# Editing an antibody Fv against a DUF2203 protein

The target was a DUF2203 domain-containing protein from Chloroflexota. Its site combined a largely hydrophobic helical patch, a polar strand and loop, and a stretch near the C-terminus.

Target sequence: MSEKLRYFTFEQANAMVRMIRPMMAEILRLRQLILDRQPEVWPVVEKAAGNGGSREASLAAREFQRLDSLVREIQATGAVIKDINHGLVDFPAMKEEREVYLCWKYGEEEIRFWHEIDTGFASRQPWE

Starting Fv: VH: QVQLVQSGAEVKKPGASVKVSCKASGYTFARYYIHWVRQAPGQGLEWMGYINPFFSYTNYHQNFKDRVTMTRDTSISTAYMELSRLRSDDTAVYYCARDKEESTGSWIFDPWGQGTTVTVSS VL: DIVMSQSPSSLSASVGDRVTITCKSSQSLSSYDGDKNALAWYQQKPGKSPKLLIYWASTRESGVPDRFSGSGSGTDFTLTISSLQPEDFATYYCQQFYGYPTFGQGTKLEIK

Predicted starting complex, target first:
Amino acid sequence: MSEKLRYFTFEQANAMVRMIRPMMAEILRLRQLILDRQPEVWPVVEKAAGNGGSREASLAAREFQRLDSLVREIQATGAVIKDINHGLVDFPAMKEEREVYLCWKYGEEEIRFWHEIDTGFASRQPWE
Amino acid sequence: QVQLVQSGAEVKKPGASVKVSCKASGYTFARYYIHWVRQAPGQGLEWMGYINPFFSYTNYHQNFKDRVTMTRDTSISTAYMELSRLRSDDTAVYYCARDKEESTGSWIFDPWGQGTTVTVSS
Amino acid sequence: DIVMSQSPSSLSASVGDRVTITCKSSQSLSSYDGDKNALAWYQQKPGKSPKLLIYWASTRESGVPDRFSGSGSGTDFTLTISSLQPEDFATYYCQQFYGYPTFGQGTKLEIK
Repeated sequence: MSEKLRYFTFEQANAMVRMIRPMMAEILRLRQLILDRQPEVWPVVEKAAGNGGSREASLAAREFQRLDSLVREIQATGAVIKDINHGLVDFPAMKEEREVYLCWKYGEEEIRFWHEIDTGFASRQPWE
Repeated sequence: QVQLVQSGAEVKKPGASVKVSCKASGYTFARYYIHWVRQAPGQGLEWMGYINPFFSYTNYHQNFKDRVTMTRDTSISTAYMELSRLRSDDTAVYYCARDKEESTGSWIFDPWGQGTTVTVSS
Repeated sequence: DIVMSQSPSSLSASVGDRVTITCKSSQSLSSYDGDKNALAWYQQKPGKSPKLLIYWASTRESGVPDRFSGSGSGTDFTLTISSLQPEDFATYYCQQFYGYPTFGQGTKLEIK
């Protein structure tokens, strides 16, 4: 319990997916923008404040700050980001009195799968 | 050519810490997860955890979470694993390994670093 | 954690032999929506790091000779080397990625 903010019902998790989807879309877009910049820009992203650097580095730093803010906002919902590079999100839930994850990957219309807490994407099964 | 090159062998006393480096080349460092796996003498392989180098997001196996820290420096394409409060049974070869897929959570490892021998003895 | 058990722990064979190594998991590694199985095989030569041979139980990694094949499903998996070559003497590990990675204890393949 101390490691989780909450448990979701199937309906609560799907309602949350509607809110998270646009945030995840922006995260993935910003990630791609930063990755597409010159490699020398990346080291400055985390250290760009105050020390000058290039115009490209200053833009990347703001993009990374925006991306980081979105990640924290998603995490504050109680959702667990398992693979942020492809938008894989787990929602803590209860199934037959045991803890599981409801599993959503960015691009899926809604949550349709679950898996055990000690397994991952390869193990997911349809929710019914 | 995708390559992971690790720091050299270490000899430590019980209670100390060790920090192993893993320098990546031949690919975009920030795109792929880096895993750490160890192999005690004459034993099999034991997964320790991973880091996402883009986000500095980590996940540690329960057996190590109290003692391991995984970090990176994207400016030099290098990942680090630090293990504290060393014990004699921490004597092993420590490998870094890249996740084969960019970010699917595949946990299939390719390529591996050459390994770093850490010896813990009094 | 998912426990992986390999058999045999060691094996002596001659160049040209057909060799079979088995791997058994404490629970099924099968995905729900297909017959994909979350299992990989690695080769490790003395003093070297592991090298990926097979993933998804039967998919050969690029550059791996076709004498290596993987098969099996559920809890039972097999690595086969159809005609053993001198460079194939190594230790072989299975690894599951259904959950957090765990490895078999290894099978040492030695020259007879």

All structures and outcomes here were computed, and none was measured in an assay. Binder residues are marked VH or VL, and numbering is sequential along each chain. The parent means the best design so far.

## 1. VL Ser31→Asp and VL Tyr32→Asn

Together, VL Ser31→Asp and Tyr32→Asn scored far below the starting Fv. In CDR-L1, the serine had grazed target Ala122, while the tyrosine lay against Gln125 and Pro126. The variant could not be placed reliably, perhaps because of the lost ring, the added charge or both.

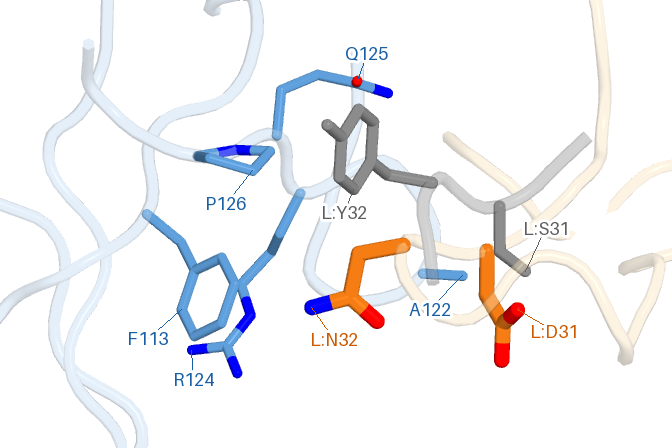
VL Ser31→Asp and Tyr32→Asn, with old side chains gray, new ones orange, and target residues including Ala122, Gln125 and Pro126 blue. In every panel, a dashed line is a polar contact in that particular model; the description keeps to bonds found in a majority of the models.

## 2. VH Tyr57→Trp and VH Thr104→Ile

With VH Tyr57→Trp and Thr104→Ile, predicted affinity was higher, and this design became the parent. The CDR-H2 tyrosine had only skimmed target Ile81 and Lys82, whereas the larger tryptophan rested against Val71, Ile81 and Ile84. In CDR-H3, isoleucine kept the backbone hydrogen bond to target Asp83 and added packing there. VH Phe55 also reached target Phe64. Greater nonpolar burial probably helped, though neither edit was tested alone.

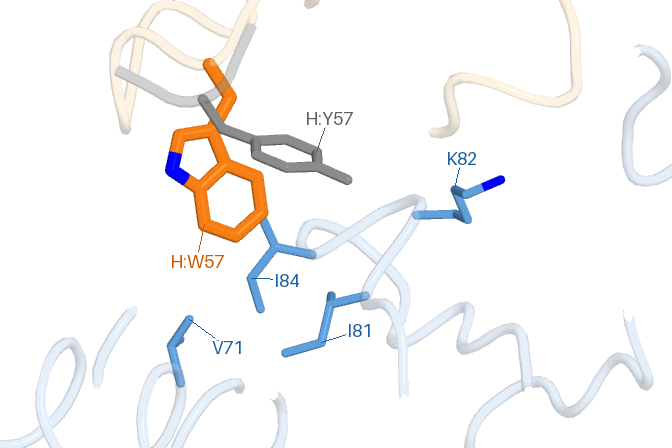
VH Tyr57→Trp beside target Val71, Ile81, Lys82 and Ile84.

## 3. VH Glu102→Asp

VH Glu102→Asp was predicted to be tolerated, scoring about level with the parent, and was not kept. The shorter acidic residue retained a backbone hydrogen bond to target Asn85 and added one to His86. Gains and losses elsewhere may have cancelled: VH Phe54 picked up target Trp42, for example, while VH Ile104 lost its backbone bond to target Asp83.

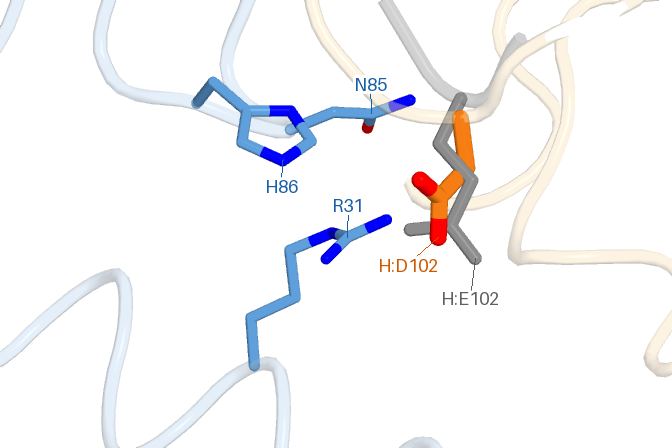
VH Glu102→Asp near target Arg31, Asn85 and His86.

## 4. VH Lys100→Glu

VH Lys100→Glu was computed to be strongly unfavorable. The lysine had made no consistent target contact, so contacts did not explain why the bound structure became uncertain. The charge reversal may have disturbed CDR-H3 itself.

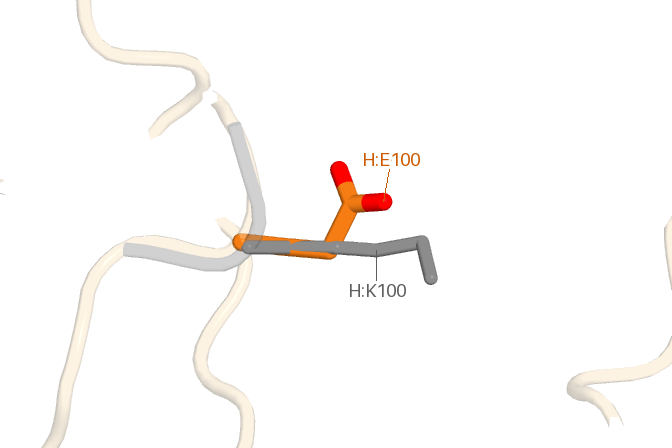
VH Lys100→Glu overlaid on the parent's pose, with no target residue near enough to draw.

## 5. VH Phe55→Leu

VH Phe55→Leu scored above the parent and was carried forward. Leucine preserved the contacts with target Phe64 and Leu67 and added Ile84, although VH Tyr33 lost its packing against target Asn85. A branched aliphatic side chain may have fitted this hydrophobic patch better than a flat ring.

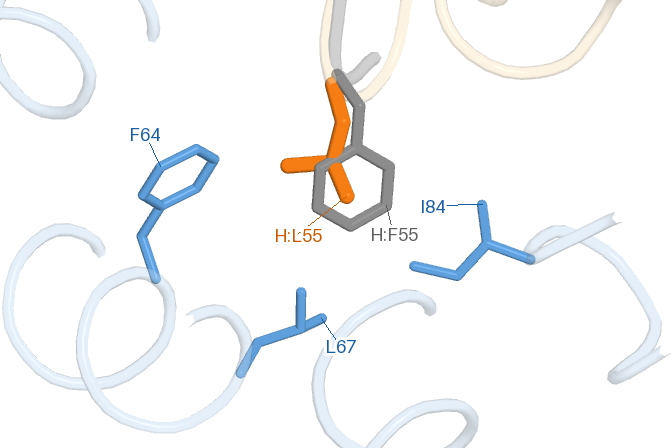
VH Phe55→Leu with target Phe64, Leu67 and Ile84.

## 6. VH Phe54→Val

After VH Phe54→Val, predicted affinity was much lower. The CDR-H2 ring had nestled among target Arg31, Ile34, Leu35, Trp42 and Leu67, and no dependable complex emerged without it. Valine is also hydrophobic but was probably too short to span these helical residues.

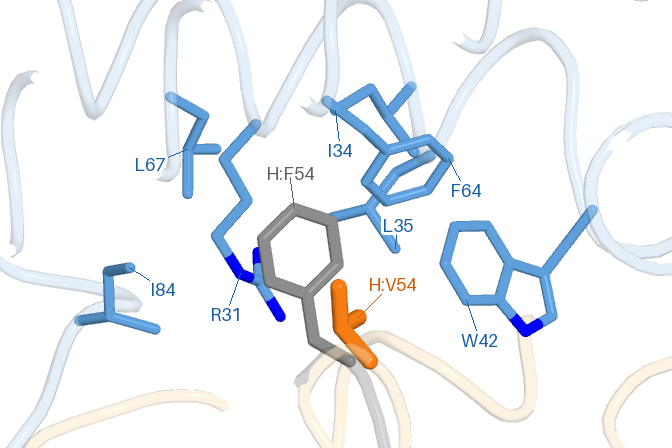
VH Phe54→Val amid target Arg31, Ile34, Leu35, Trp42 and Leu67.

## 7. VH Arg31→Asn

VH Arg31→Asn made the Fv much less likely to bind, by the model. Despite sitting near the like-charged target Arg31, this CDR-H1 arginine had packed against target Leu35, formed a salt bridge with Asp36 and made a backbone hydrogen bond to Asn85. Asparagine lacks its reach and charge, which may explain why the variant's placement was unresolved.

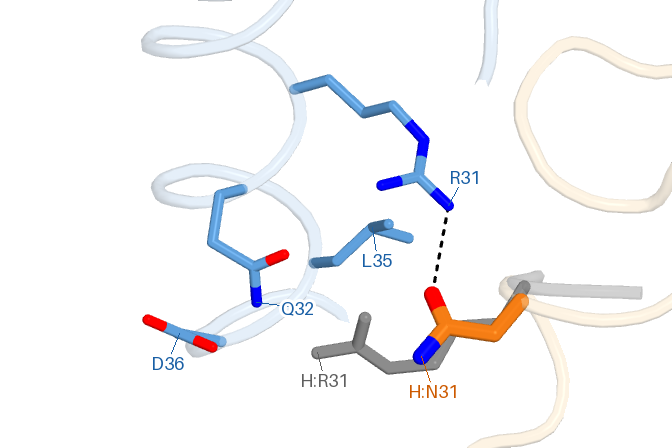
VH Arg31→Asn near target Arg31, Gln32, Leu35 and Asp36.

## 8. VH Asn52→Gly and VL Tyr98→Trp

Combining VH Asn52→Gly with VL Tyr98→Trp was predicted to be severely damaging. The asparagine had hydrogen-bonded to target Asn85. The CDR-L3 tyrosine had shared a backbone hydrogen bond with target Gly120, leaned on Ala122 and Ser123, and hydrogen-bonded to Gln125. No trustworthy arrangement was found, and this design alone could not separate the two effects.

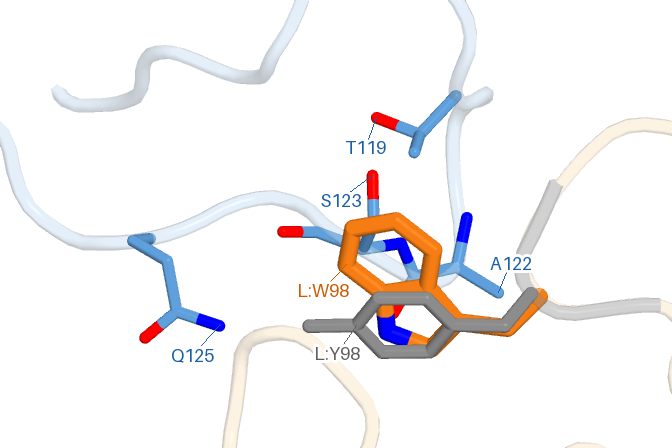
VL Tyr98→Trp overlaid on the parent's pose, with target Thr119, Ala122, Ser123 and Gln125.

## 9. VH Ala30→Asp and VH Gly105→Tyr

The design carrying VH Ala30→Asp and Gly105→Tyr scored far below the parent. The alanine had sat against target Trp42, and the glycine had brushed Phe121. The new geometry was uncertain, but either a charge beside the aromatic ring or extra bulk in CDR-H3 could have been responsible.

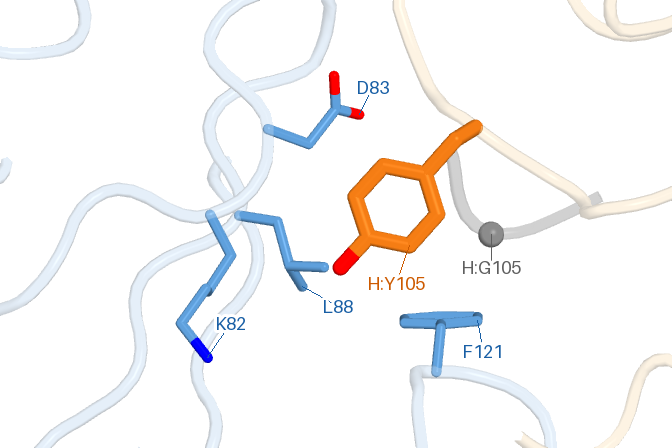
VH Gly105→Tyr overlaid on the parent's pose, with target Lys82, Asp83, Leu88 and Phe121.

## 10. VH Phe54→Tyr

VH Phe54→Tyr was computed to be highly unfavorable. Adding just a hydroxyl left the Fv without a reliable position. The largely nonpolar pocket around target Ile34, Leu35 and Leu67 may have offered that group neither room nor a hydrogen-bond partner.

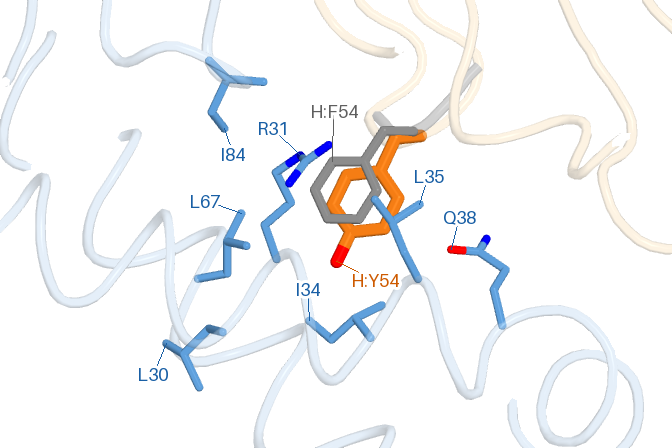
VH Phe54→Tyr among target Leu30, Arg31, Ile34, Leu35, Gln38 and Leu67.

## 11. VH Phe54→Gln

VH Phe54→Gln lowered predicted affinity sharply. A flexible polar amide replaced the ring that had contacted target Ile34, Leu35 and Trp42, and the complex was poorly defined. Together with valine and tyrosine, this suggested that the pocket selected for both shape and nonpolar character.

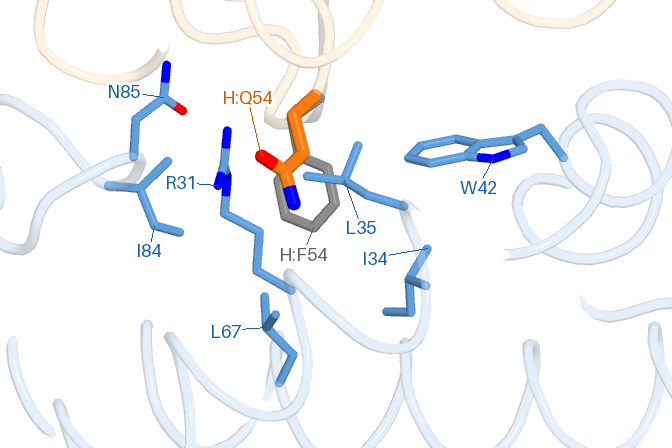
VH Phe54→Gln overlaid on the parent's pose, near target Ile34, Leu35, Trp42 and Leu67.

## 12. VL Gly99→Ile

With VL Gly99→Ile, modelled binding became far less likely. The CDR-L3 glycine had lightly touched target Asp118, Thr119 and Gly120. The variant gave no credible bound structure; a β-branched side chain may have crowded that loop or strained a backbone shape suited to glycine.

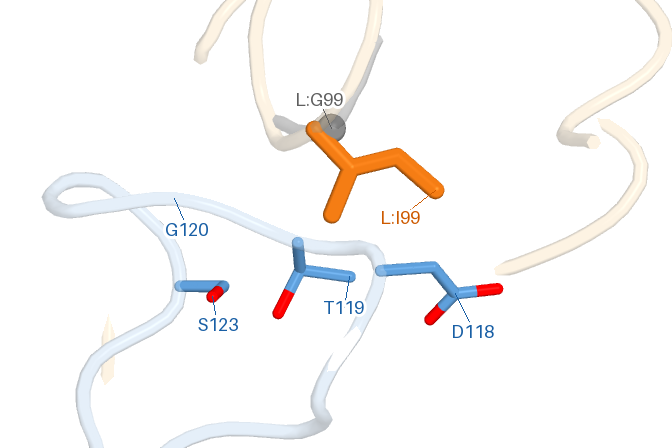
VL Gly99→Ile overlaid on the parent's pose, with target Asp118, Thr119, Gly120 and Ser123.

## 13. VL Tyr98→Trp

On its own, VL Tyr98→Trp scored far below the parent. Tryptophan kept the backbone bond to target Gly120 and the Ser123 contact, but traded Ala122 for Thr119 and lost the hydrogen bond to Gln125. That loss or the bulkier ring may have been costly. This edit could have accounted for design 8, leaving the effect of VH Asn52→Gly unknown.

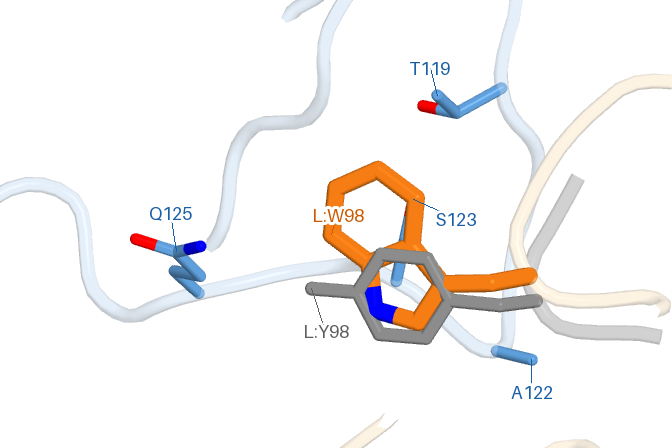
VL Tyr98→Trp beside target Thr119, Ala122, Ser123 and Gln125.

## 14. VH Leu55→Thr

VH Leu55→Thr was predicted to be very damaging. Leucine had engaged target Phe64, Leu67 and Ile84, whereas the Fv now shifted and threonine merely grazed Glu73 and Thr77. The salt bridge from VH Arg31 to target Asp36 disappeared, as did hydrogen bonds from VH Tyr33 and Asn52 to target Asp83 and Asn85. Threonine was probably too small and polar for a patch that accepted phenylalanine and leucine.

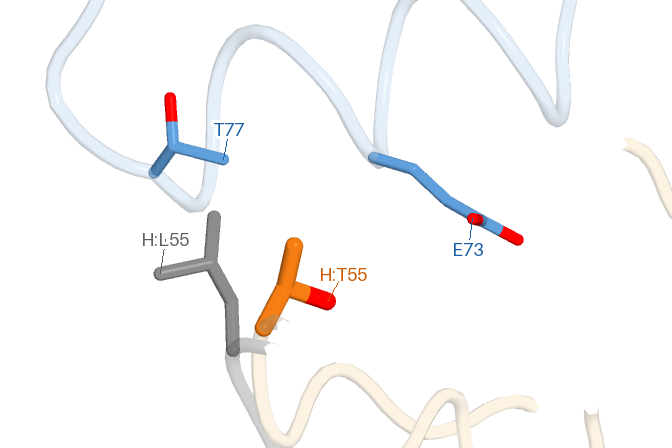
VH Leu55→Thr near target Glu73 and Thr77, with the parent overlaid on the new pose.

## 15. VH Glu102→Asp

Tried on the current parent, VH Glu102→Asp was computed to be favorable and was kept. Glutamate had made a backbone hydrogen bond to target Asn85, while aspartate only brushed His86, so the local contacts did not explain the gain.

Adjustments elsewhere may have helped. VH Arg31 gained a backbone hydrogen bond to target Arg31, VH Tyr33 regained packing against target Asn85, and VL Trp56 met target Ala122, although VH Ser103 lost its packing against target His86. Only VH Leu55 distinguished this from design 3, suggesting that the edit's value depended on its background.

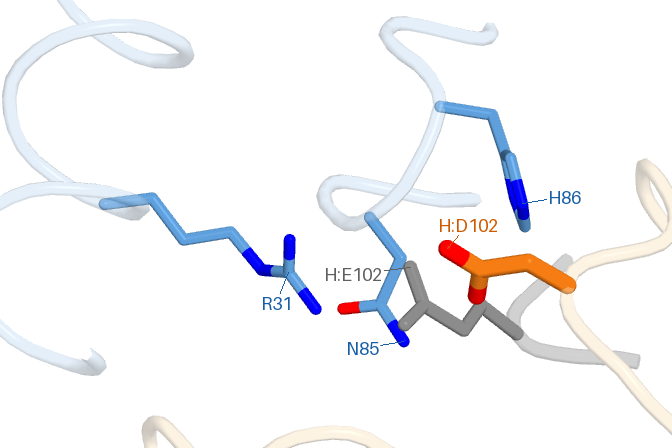
VH Glu102→Asp with target Arg31, Asn85 and His86.

## 16. VL Tyr100→Pro

For VL Tyr100→Pro, predicted affinity was far lower than the new parent's. The tyrosine had rested on target Asp118, and the variant could not be positioned with confidence. Proline removed both the aromatic ring and a backbone NH, and may have distorted CDR-L3.

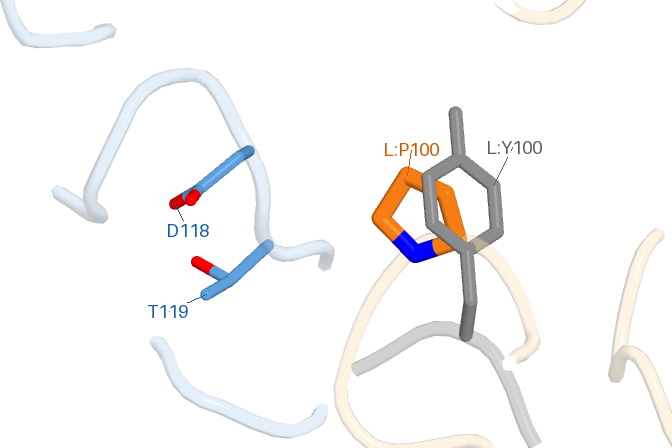
VL Tyr100→Pro beside target Asp118 and Thr119.

## 17. VL Ser31→Phe

VL Ser31→Phe scored far below the parent. The serine had only just reached target Ala122, and its replacement left the binding mode unclear. That light contact may have concealed a gap too narrow for a phenyl ring.

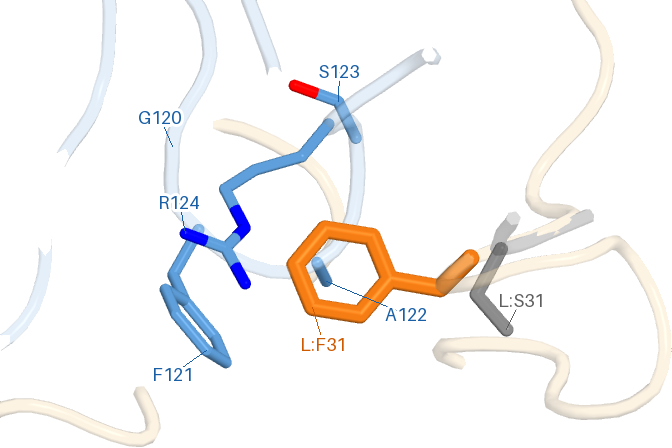
VL Ser31→Phe overlaid on the parent's pose, along target Gly120 to Arg124.

## The best design and what the predictions favored

Design 15 was the best overall, with predicted affinity far above the start. It carried VH Phe55→Leu, Tyr57→Trp, Glu102→Asp and Thr104→Ile, and its interface was modelled with confidence.

Final Fv: VH: QVQLVQSGAEVKKPGASVKVSCKASGYTFARYYIHWVRQAPGQGLEWMGYINPFLSWTNYHQNFKDRVTMTRDTSISTAYMELSRLRSDDTAVYYCARDKEDSIGSWIFDPWGQGTTVTVSS VL: DIVMSQSPSSLSASVGDRVTITCKSSQSLSSYDGDKNALAWYQQKPGKSPKLLIYWASTRESGVPDRFSGSGSGTDFTLTISSLQPEDFATYYCQQFYGYPTFGQGTKLEIK

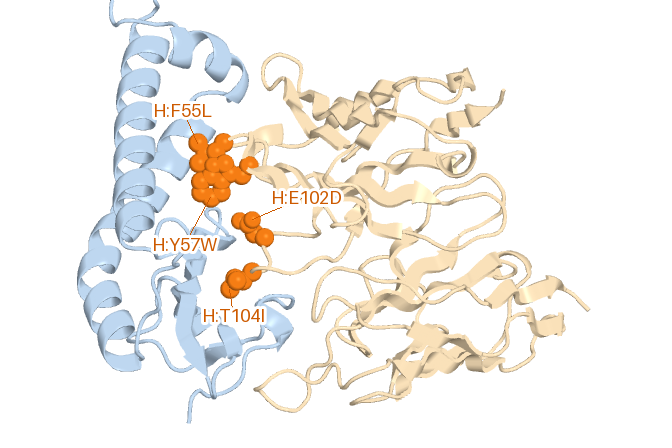
The final complex, with the target pale blue, the Fv pale orange and side chains changed from the start as orange spheres.

The predictions favored closely fitted hydrophobic side chains in CDR-H2: VH Phe54 among target Ile34, Leu35 and Trp42, VH Leu55 against target Phe64 and Leu67, and VH Trp57 over target Val71, Ile81 and Ile84. The tryptophan shared its credit with VH Ile104, which ended up against target His86, Lys105 and Phe121.

Beside this core, the favored design kept a long, positive side chain at VH 31, a short acid at VH 102, and hydrogen bonds from VH Tyr33 and Asn52 to target Asp83 and Asn85. VL Tyr32, Tyr98 and Tyr100 covered the target's C-terminal stretch.

The predictions argued against a smaller or more polar residue at VH 54, threonine at VH 55, asparagine at VH 31 and charge reversal at VH 100. They also disfavored tryptophan at VL 98, proline at VL 100, and bulky replacements for VL Ser31 or Gly99, where small residues seemed to fit best.